# Minibinder design against an HMG box protein

The target was an HMG box domain-containing protein from Glomeraceae.

Target sequence: MDFSQEVEEIRQDIANGPPLFPPPINDPNDITLRFKQKTCRRKKCITGYGLLKFFILNQTRARNNLVINKIARDLWVTTTRHNRMAYINLSNQINNIRLEKFGI

Starting binder: HPITVDEFWDLAVSIVENGATPSDVEFKTRAFLELERRLEAEGDAEELDILRFIFEDFIEAVENQ

Predicted starting complex, target first:
Amino acid sequence: MDFSQEVEEIRQDIANGPPLFPPPINDPNDITLRFKQKTCRRKKCITGYGLLKFFILNQTRARNNLVINKIARDLWVTTTRHNRMAYINLSNQINNIRLEKFGI
Amino acid sequence: HPITVDEFWDLAVSIVENGATPSDVEFKTRAFLELERRLEAEGDAEELDILRFIFEDFIEAVENQ
Repeated sequence: MDFSQEVEEIRQDIANGPPLFPPPINDPNDITLRFKQKTCRRKKCITGYGLLKFFILNQTRARNNLVINKIARDLWVTTTRHNRMAYINLSNQINNIRLEKFGI
Repeated sequence: HPITVDEFWDLAVSIVENGATPSDVEFKTRAFLELERRLEAEGDAEELDILRFIFEDFIEAVENQ
């Protein structure tokens, strides 16, 4: 595996895509529909970090989740509290929709 | 020797790069459980969430080798 090449590929894909801060999709209903289509086996509550990782996965051609997780963590710890709260609040709205519609 | 989440991640990458054995997976699972227990005791919910994602991704990477 060549993780250095994958890191560069993912960073380029992020730079060429929509900004991750603020969240590129801010309608929790739209996100809920997309999440069901791509990750249908998750039963856990979605977290702000998990949502950031989800957006990165959708913006990159890369398939190595360990490398994607590294980039997601670096972004999460270096961004502002305001940006983290935007993701956390959005994840809470998604979780409320999932609870109301699906009981999960 | 207690490890950090960053050290846990670095080791996970190294194991996958070199080809994970069943012994590597067992060792990493024990390290995960110890680190999880520590973060729970410290009340570090955000780091705990990140650790859980790292471990899930490690297991998936091993399964796809």

All structures and binding effects described here were computed, and none was measured.

## Step 1: D6L + D57Y

Binder D6 in helix 1 and D57 in helix 3 had no assignable partners, because the starting design could not be placed reliably on the target. The calculation disfavored replacing them. The variant also lacked a dependable pose, so contacts offered no explanation.

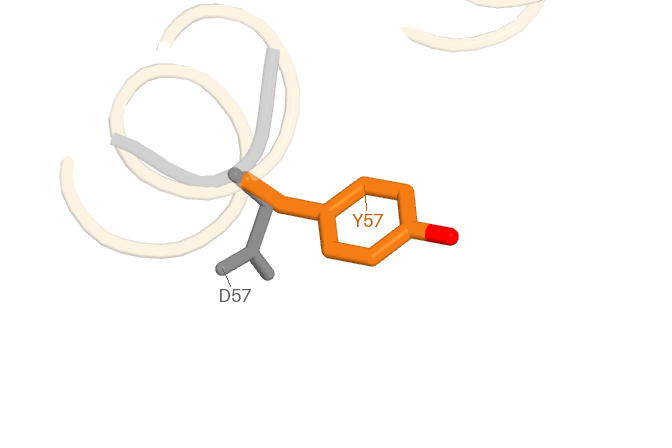
D57Y with the old binder laid onto the new pose and no target residue near enough to draw; close-ups show old side chains in gray, new ones in orange and target residues in blue. In every panel, a dashed line is a polar contact in that particular model; some don't hold up in repeat predictions, and the text doesn't count them.

## Step 2: V13L + F53H

Binder V13 (helix 1) and F53 (helix 3) likewise had no known contacts. The modelled interface improved, and this variant became the parent sequence. L13 rested against target F3 and L66, while H53 lay against target Y49 and K53 and hydrogen-bonded to the latter. A longer hydrophobic side chain and a polar ring plausibly anchored the two helices, though their contributions were not separated.

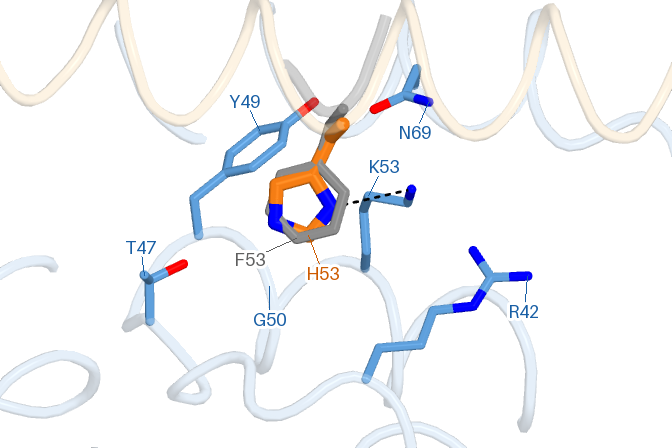
F53H with target T47, Y49, G50 and K53.

## Step 3: E17K + E47N

Binder E17 touched target F3, and binder E47 formed a salt bridge with target R73. Predicted affinity was essentially unchanged, and the parent sequence stayed. K17 still met F3, while N47 only grazed R73. The bridge may have been dispensable, or the swaps may have offset each other.

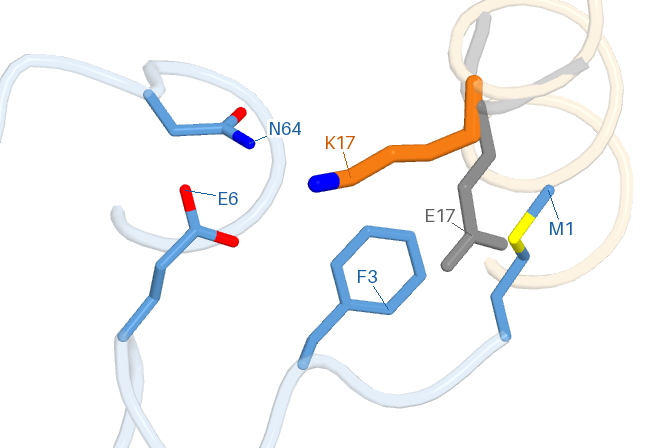
E17K with target M1, F3, E6 and N64.

## Step 4: H53E

Binder H53 lay against target Y49 and K53, hydrogen-bonding to the lysine. Glutamate was expected to reduce affinity and was dropped. No reliable pose remained. Although an acid could pair with K53, the ring's fit against Y49 probably mattered more.

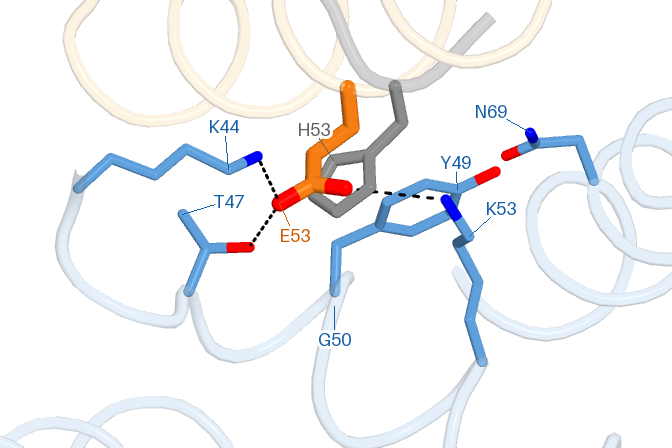
H53E with target Y49, G50 and K53.

## Step 5: D6N

Binder D6 made a salt bridge with target R73. The calculation was indifferent to the swap, which was not kept. N6 hardly reached R73, suggesting that this charge pair contributed little.

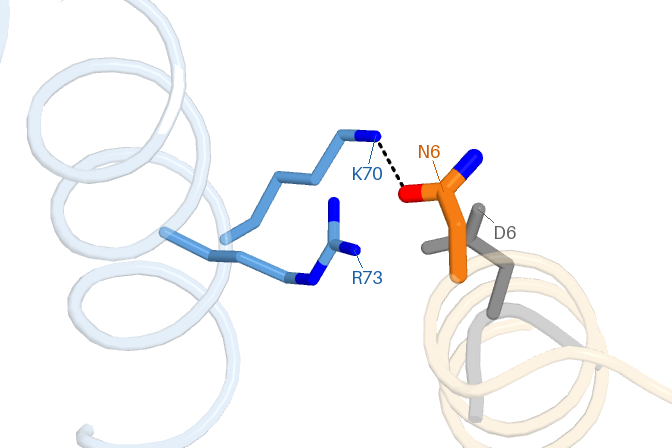
D6N with target K70 and R73.

## Step 6: E47D + D49L

In binder helix 3, E47 paired with target R73, and D49 sat against target T47 and hydrogen-bonded to it. The variant was predicted to bind more weakly and was discarded. Its placement became uncertain. Leucine cannot make the side-chain hydrogen bond and aspartate has less reach than glutamate, so either swap could have been responsible.

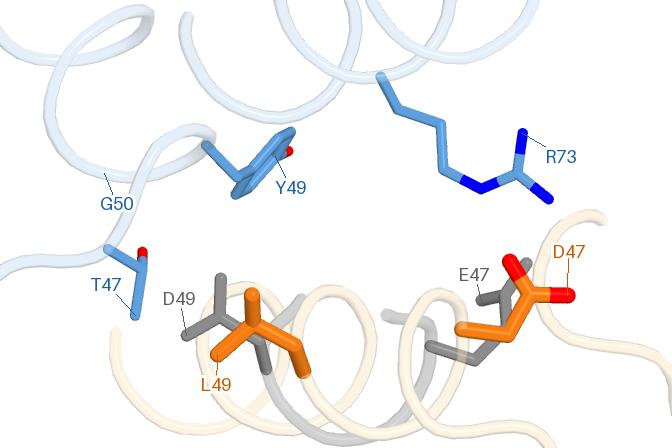
E47D + D49L with target T47, Y49, G50 and R73.

## Step 7: F58M

Binder F58, in helix 3, only brushed target L66. Methionine was expected to help, and it entered the parent sequence. M58 touched L66 just as lightly, so the contacts did not explain the gain.

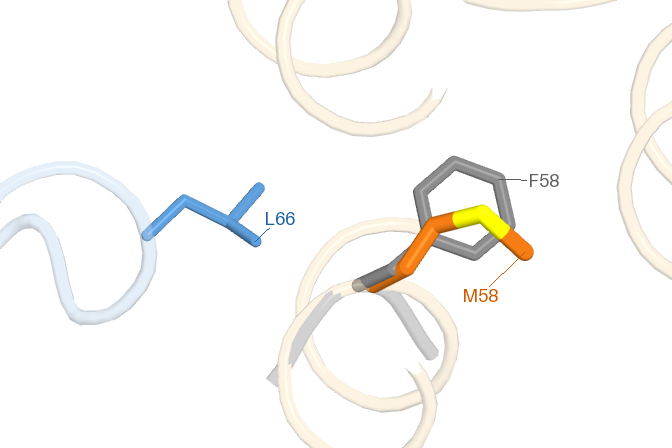
F58M with target L66.

## Step 8: I54M

Binder I54 packed against target N69. The modelled interface came out about equal, leaving the parent sequence in place. M54 skimmed target L66 and N69. Binder W9 exchanged its L66 contacts for N69 and R73, and binder H53 gained a backbone hydrogen bond to N69. These gains and losses may have balanced.

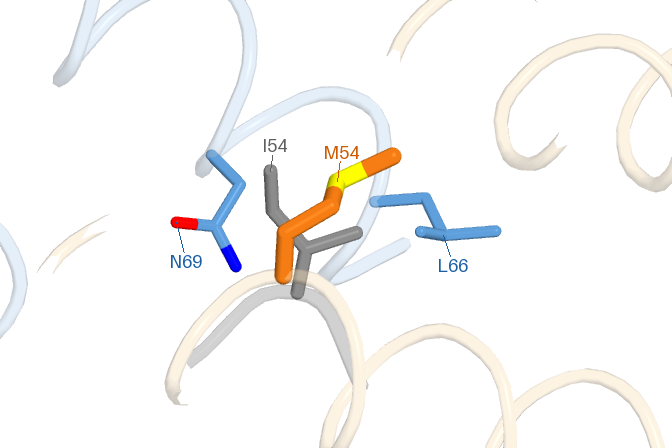
I54M with target L66 and N69.

## Step 9: A12M + E56D

Binder A12 nestled against target L66, whereas binder E56 had no consistent partner. The pair was expected to hurt and was set aside. D56 formed a salt bridge with target R42, and other contacts appeared, including binder V16 with target V67. However, M12 scarcely met L66, and binder W9 lost its hydrogen bond to that residue's backbone. Methionine may have been too bulky for a close approach, though it was not tried alone.

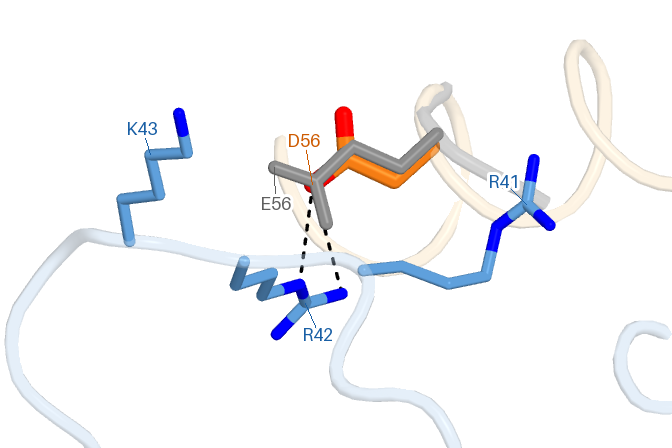
E56D with target R41, R42 and K43.

## Step 10: D57N

Binder D57 formed a salt bridge with target K53, hydrogen-bonded to N69 and packed against N65 and L66. The calculation strongly disfavored asparagine, so D57 stayed. The variant had no trustworthy pose. Because asparagine is nearly the same shape as aspartate, the negative charge was probably essential.

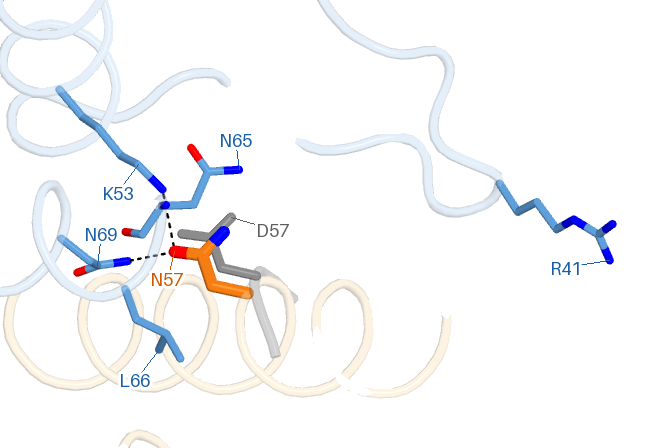
D57N with target K53, N65, L66 and N69.

## Step 11: D57Y + E60Q

Binder D57 held its network around target K53 and N69, while binder E60 barely reached target N65. The modelled interface deteriorated sharply, and neither swap was kept. The binder could no longer be positioned with confidence. Given step 10, losing the charge at 57 was the likelier cause.

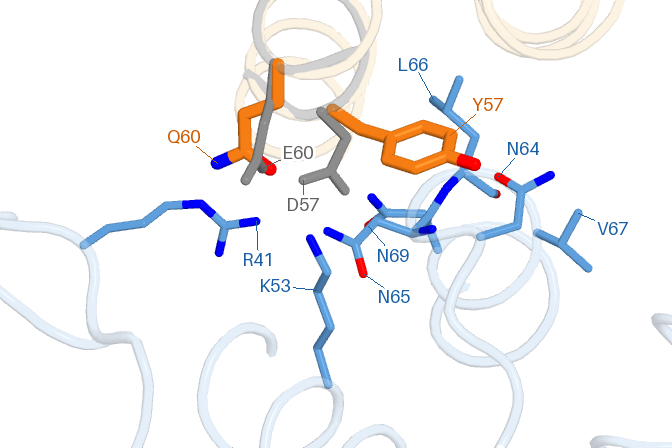
D57Y + E60Q laid onto the earlier design's pose, with target K53, N65, L66 and N69.

## Step 12: D49V + D57P

Binder D49 hydrogen-bonded to target T47, and binder D57 bridged to target K53. Much weaker binding was predicted, and the parent sequence stood. No convincing pose emerged. Both acids were gone, and proline may also have distorted helix 3.

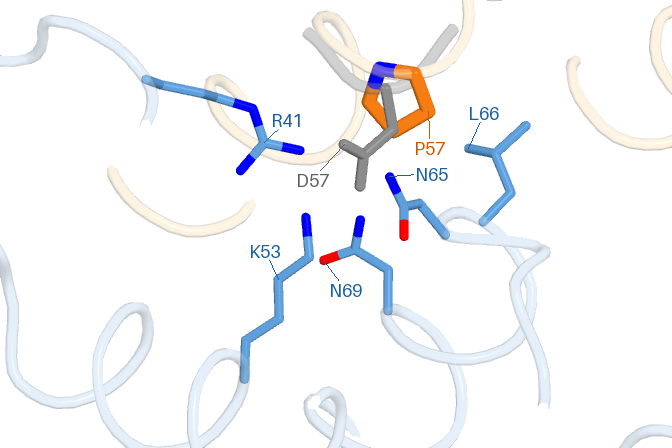
D57P laid onto the earlier design's pose, with target K53, N65, L66 and N69.

## Step 13: L13N + I50E

Binder L13 packed against target F3 and L66, and binder I50 against target Y49 and R73. These swaps were expected to reduce affinity and were not adopted. The binder shifted: E50 touched target Y49 and W76 and bridged to R73, and binder E46 bridged to target R81. Meanwhile, N13 only brushed target L66 and N69, binder W9 left L66, and binder E17 left F3. The new charge pairs apparently could not replace the lost hydrophobic packing.

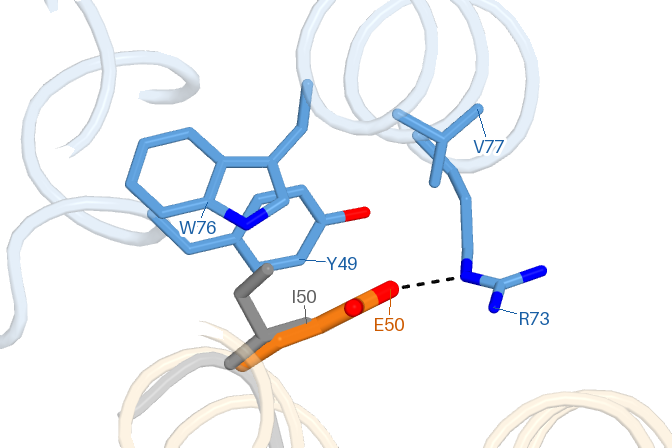
I50E with the old binder laid onto the new pose, beside target Y49, R73, W76 and V77.

## Step 14: V16K + I54S

Binder V16 lightly touched target N64 and L66, and binder I54 rested on target N69. The calculation heavily disfavored the pair, which was dropped. The pose became unreliable. A charge beside L66 or lost bulk in helix 3 could each account for this.

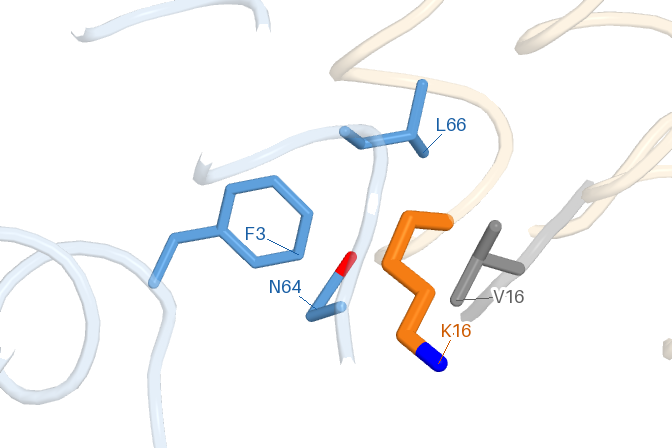
V16K with target F3, N64 and L66.

## Step 15: D6A

In the parent sequence, binder D6 now bridged to target K70 and R73. Alanine was expected neither to help nor to hurt, and it was not retained. A6 had no lasting target contact, while binder H53 gained packing against target K53. As in step 5, the acid seemed optional, perhaps because exposed salt bridges compete with water.

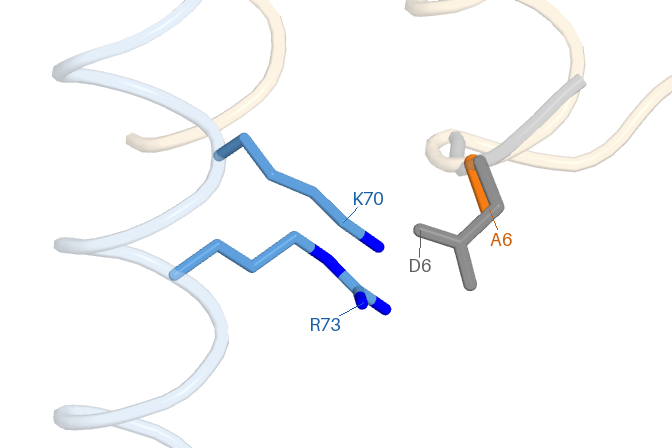
D6A with target K70 and R73.

## Step 16: I50E

Binder I50 lay against target Y49 and R73. With this swap alone, the design was predicted to bind far more weakly, so isoleucine stayed. No dependable pose was found. Together with step 13, this suggested that the site needed nonpolar packing more than a partner for the arginine's charge.

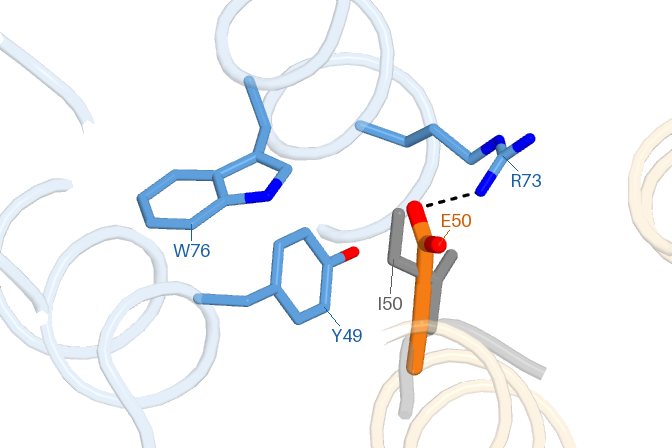
I50E with target Y49, R73 and W76.

## Step 17: L13V + H53D

Binder L13 contacted target F3 and L66, and binder H53 sat against target Y49 and G50. The modelled interface deteriorated badly, and both swaps were discarded. V13 kept the same partners. D53 bridged to target K53 but gave up Y49 and G50, and binder I54 lost target N69, although binder E46 reached target W76. As in step 4, an acid seemed a poor substitute for the ring, but the shorter valine may have contributed.

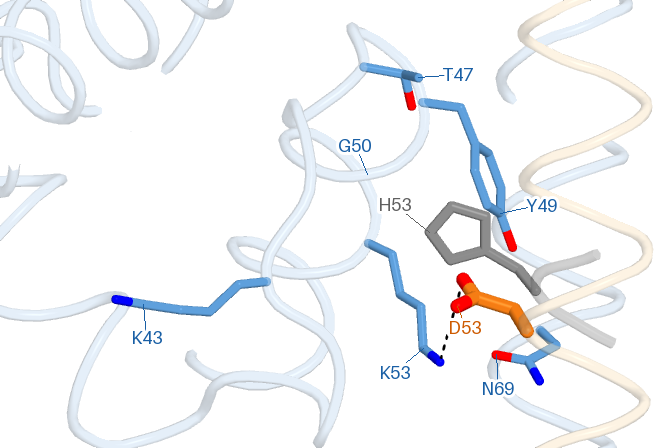
H53D with target Y49, G50, K53 and N69.

## Step 18: W9L + E17K

Binder W9 packed against target L66 and K70 and hydrogen-bonded to the L66 backbone, while binder E17 touched target M1 and F3. The pair was expected to enhance affinity greatly and was carried forward. L9 settled against target N69 and K70, and K17 kept only M1. Binder D10 gained a salt bridge with target K70, binder L13 reached target V67, and binder D6 packed against target R73. The smaller leucine may have let helix 1 seat more closely. E17K had accompanied a neutral result in step 3, but neither swap was isolated.

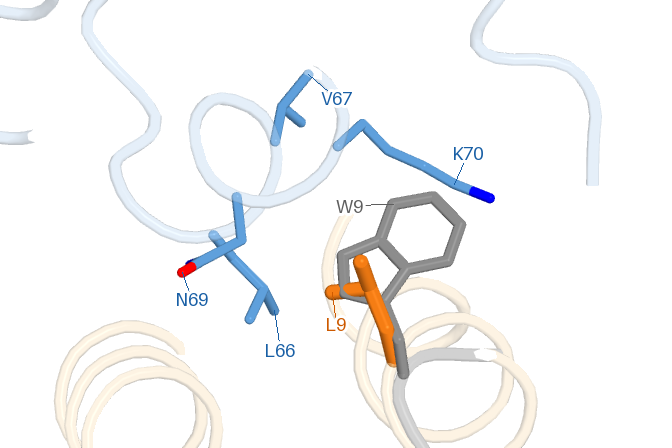
W9L with target L66, V67, N69 and K70.

## The final design

The best design came from step 18 and carried W9L + V13L + E17K + F53H + F58M. The calculation favored it far above the start and gave it a confident interface.

Final binder: HPITVDEFLDLALSIVKNGATPSDVEFKTRAFLELERRLEAEGDAEELDILRHIFEDMIEAVENQ

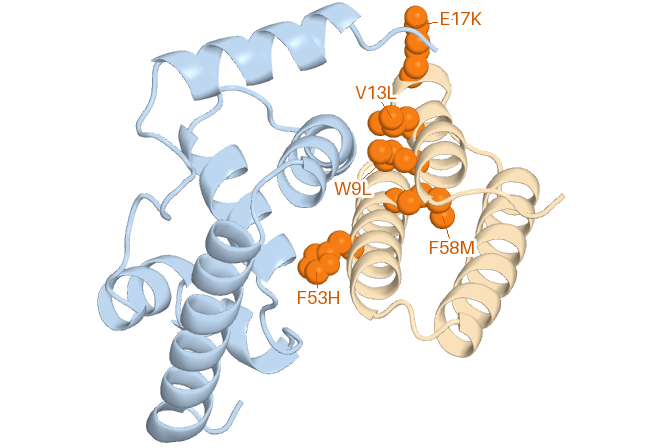
The final complex, with the target in pale blue, the binder in pale orange and side chains that differ from the start as orange spheres.

## What the target wants

On binder helix 1, the predictions favored compact nonpolar side chains: L9 against target N69 and K70, A12 against L66, and L13 and V16 over the patch around F3 and L66. These preferences came from paired swaps, so each is less certain individually.

On helix 3, the clearest preferences were D57 facing target K53 and N69, H53 against target Y49 and G50, and hydrophobic I50 against target Y49 and R73. Methionine was preferred to phenylalanine at binder position 58, and isoleucine or methionine suited 54. Binder D49 appeared worth keeping for its hydrogen bond to target T47, though it was never changed alone.

The calculations argued against neutralizing binder D57, placing acids at 50 or 53, and, more tentatively, making 13, 16 or 54 polar. The acid at binder position 6 was dispensable, and new salt bridges did not make up for lost packing in the modelled interface.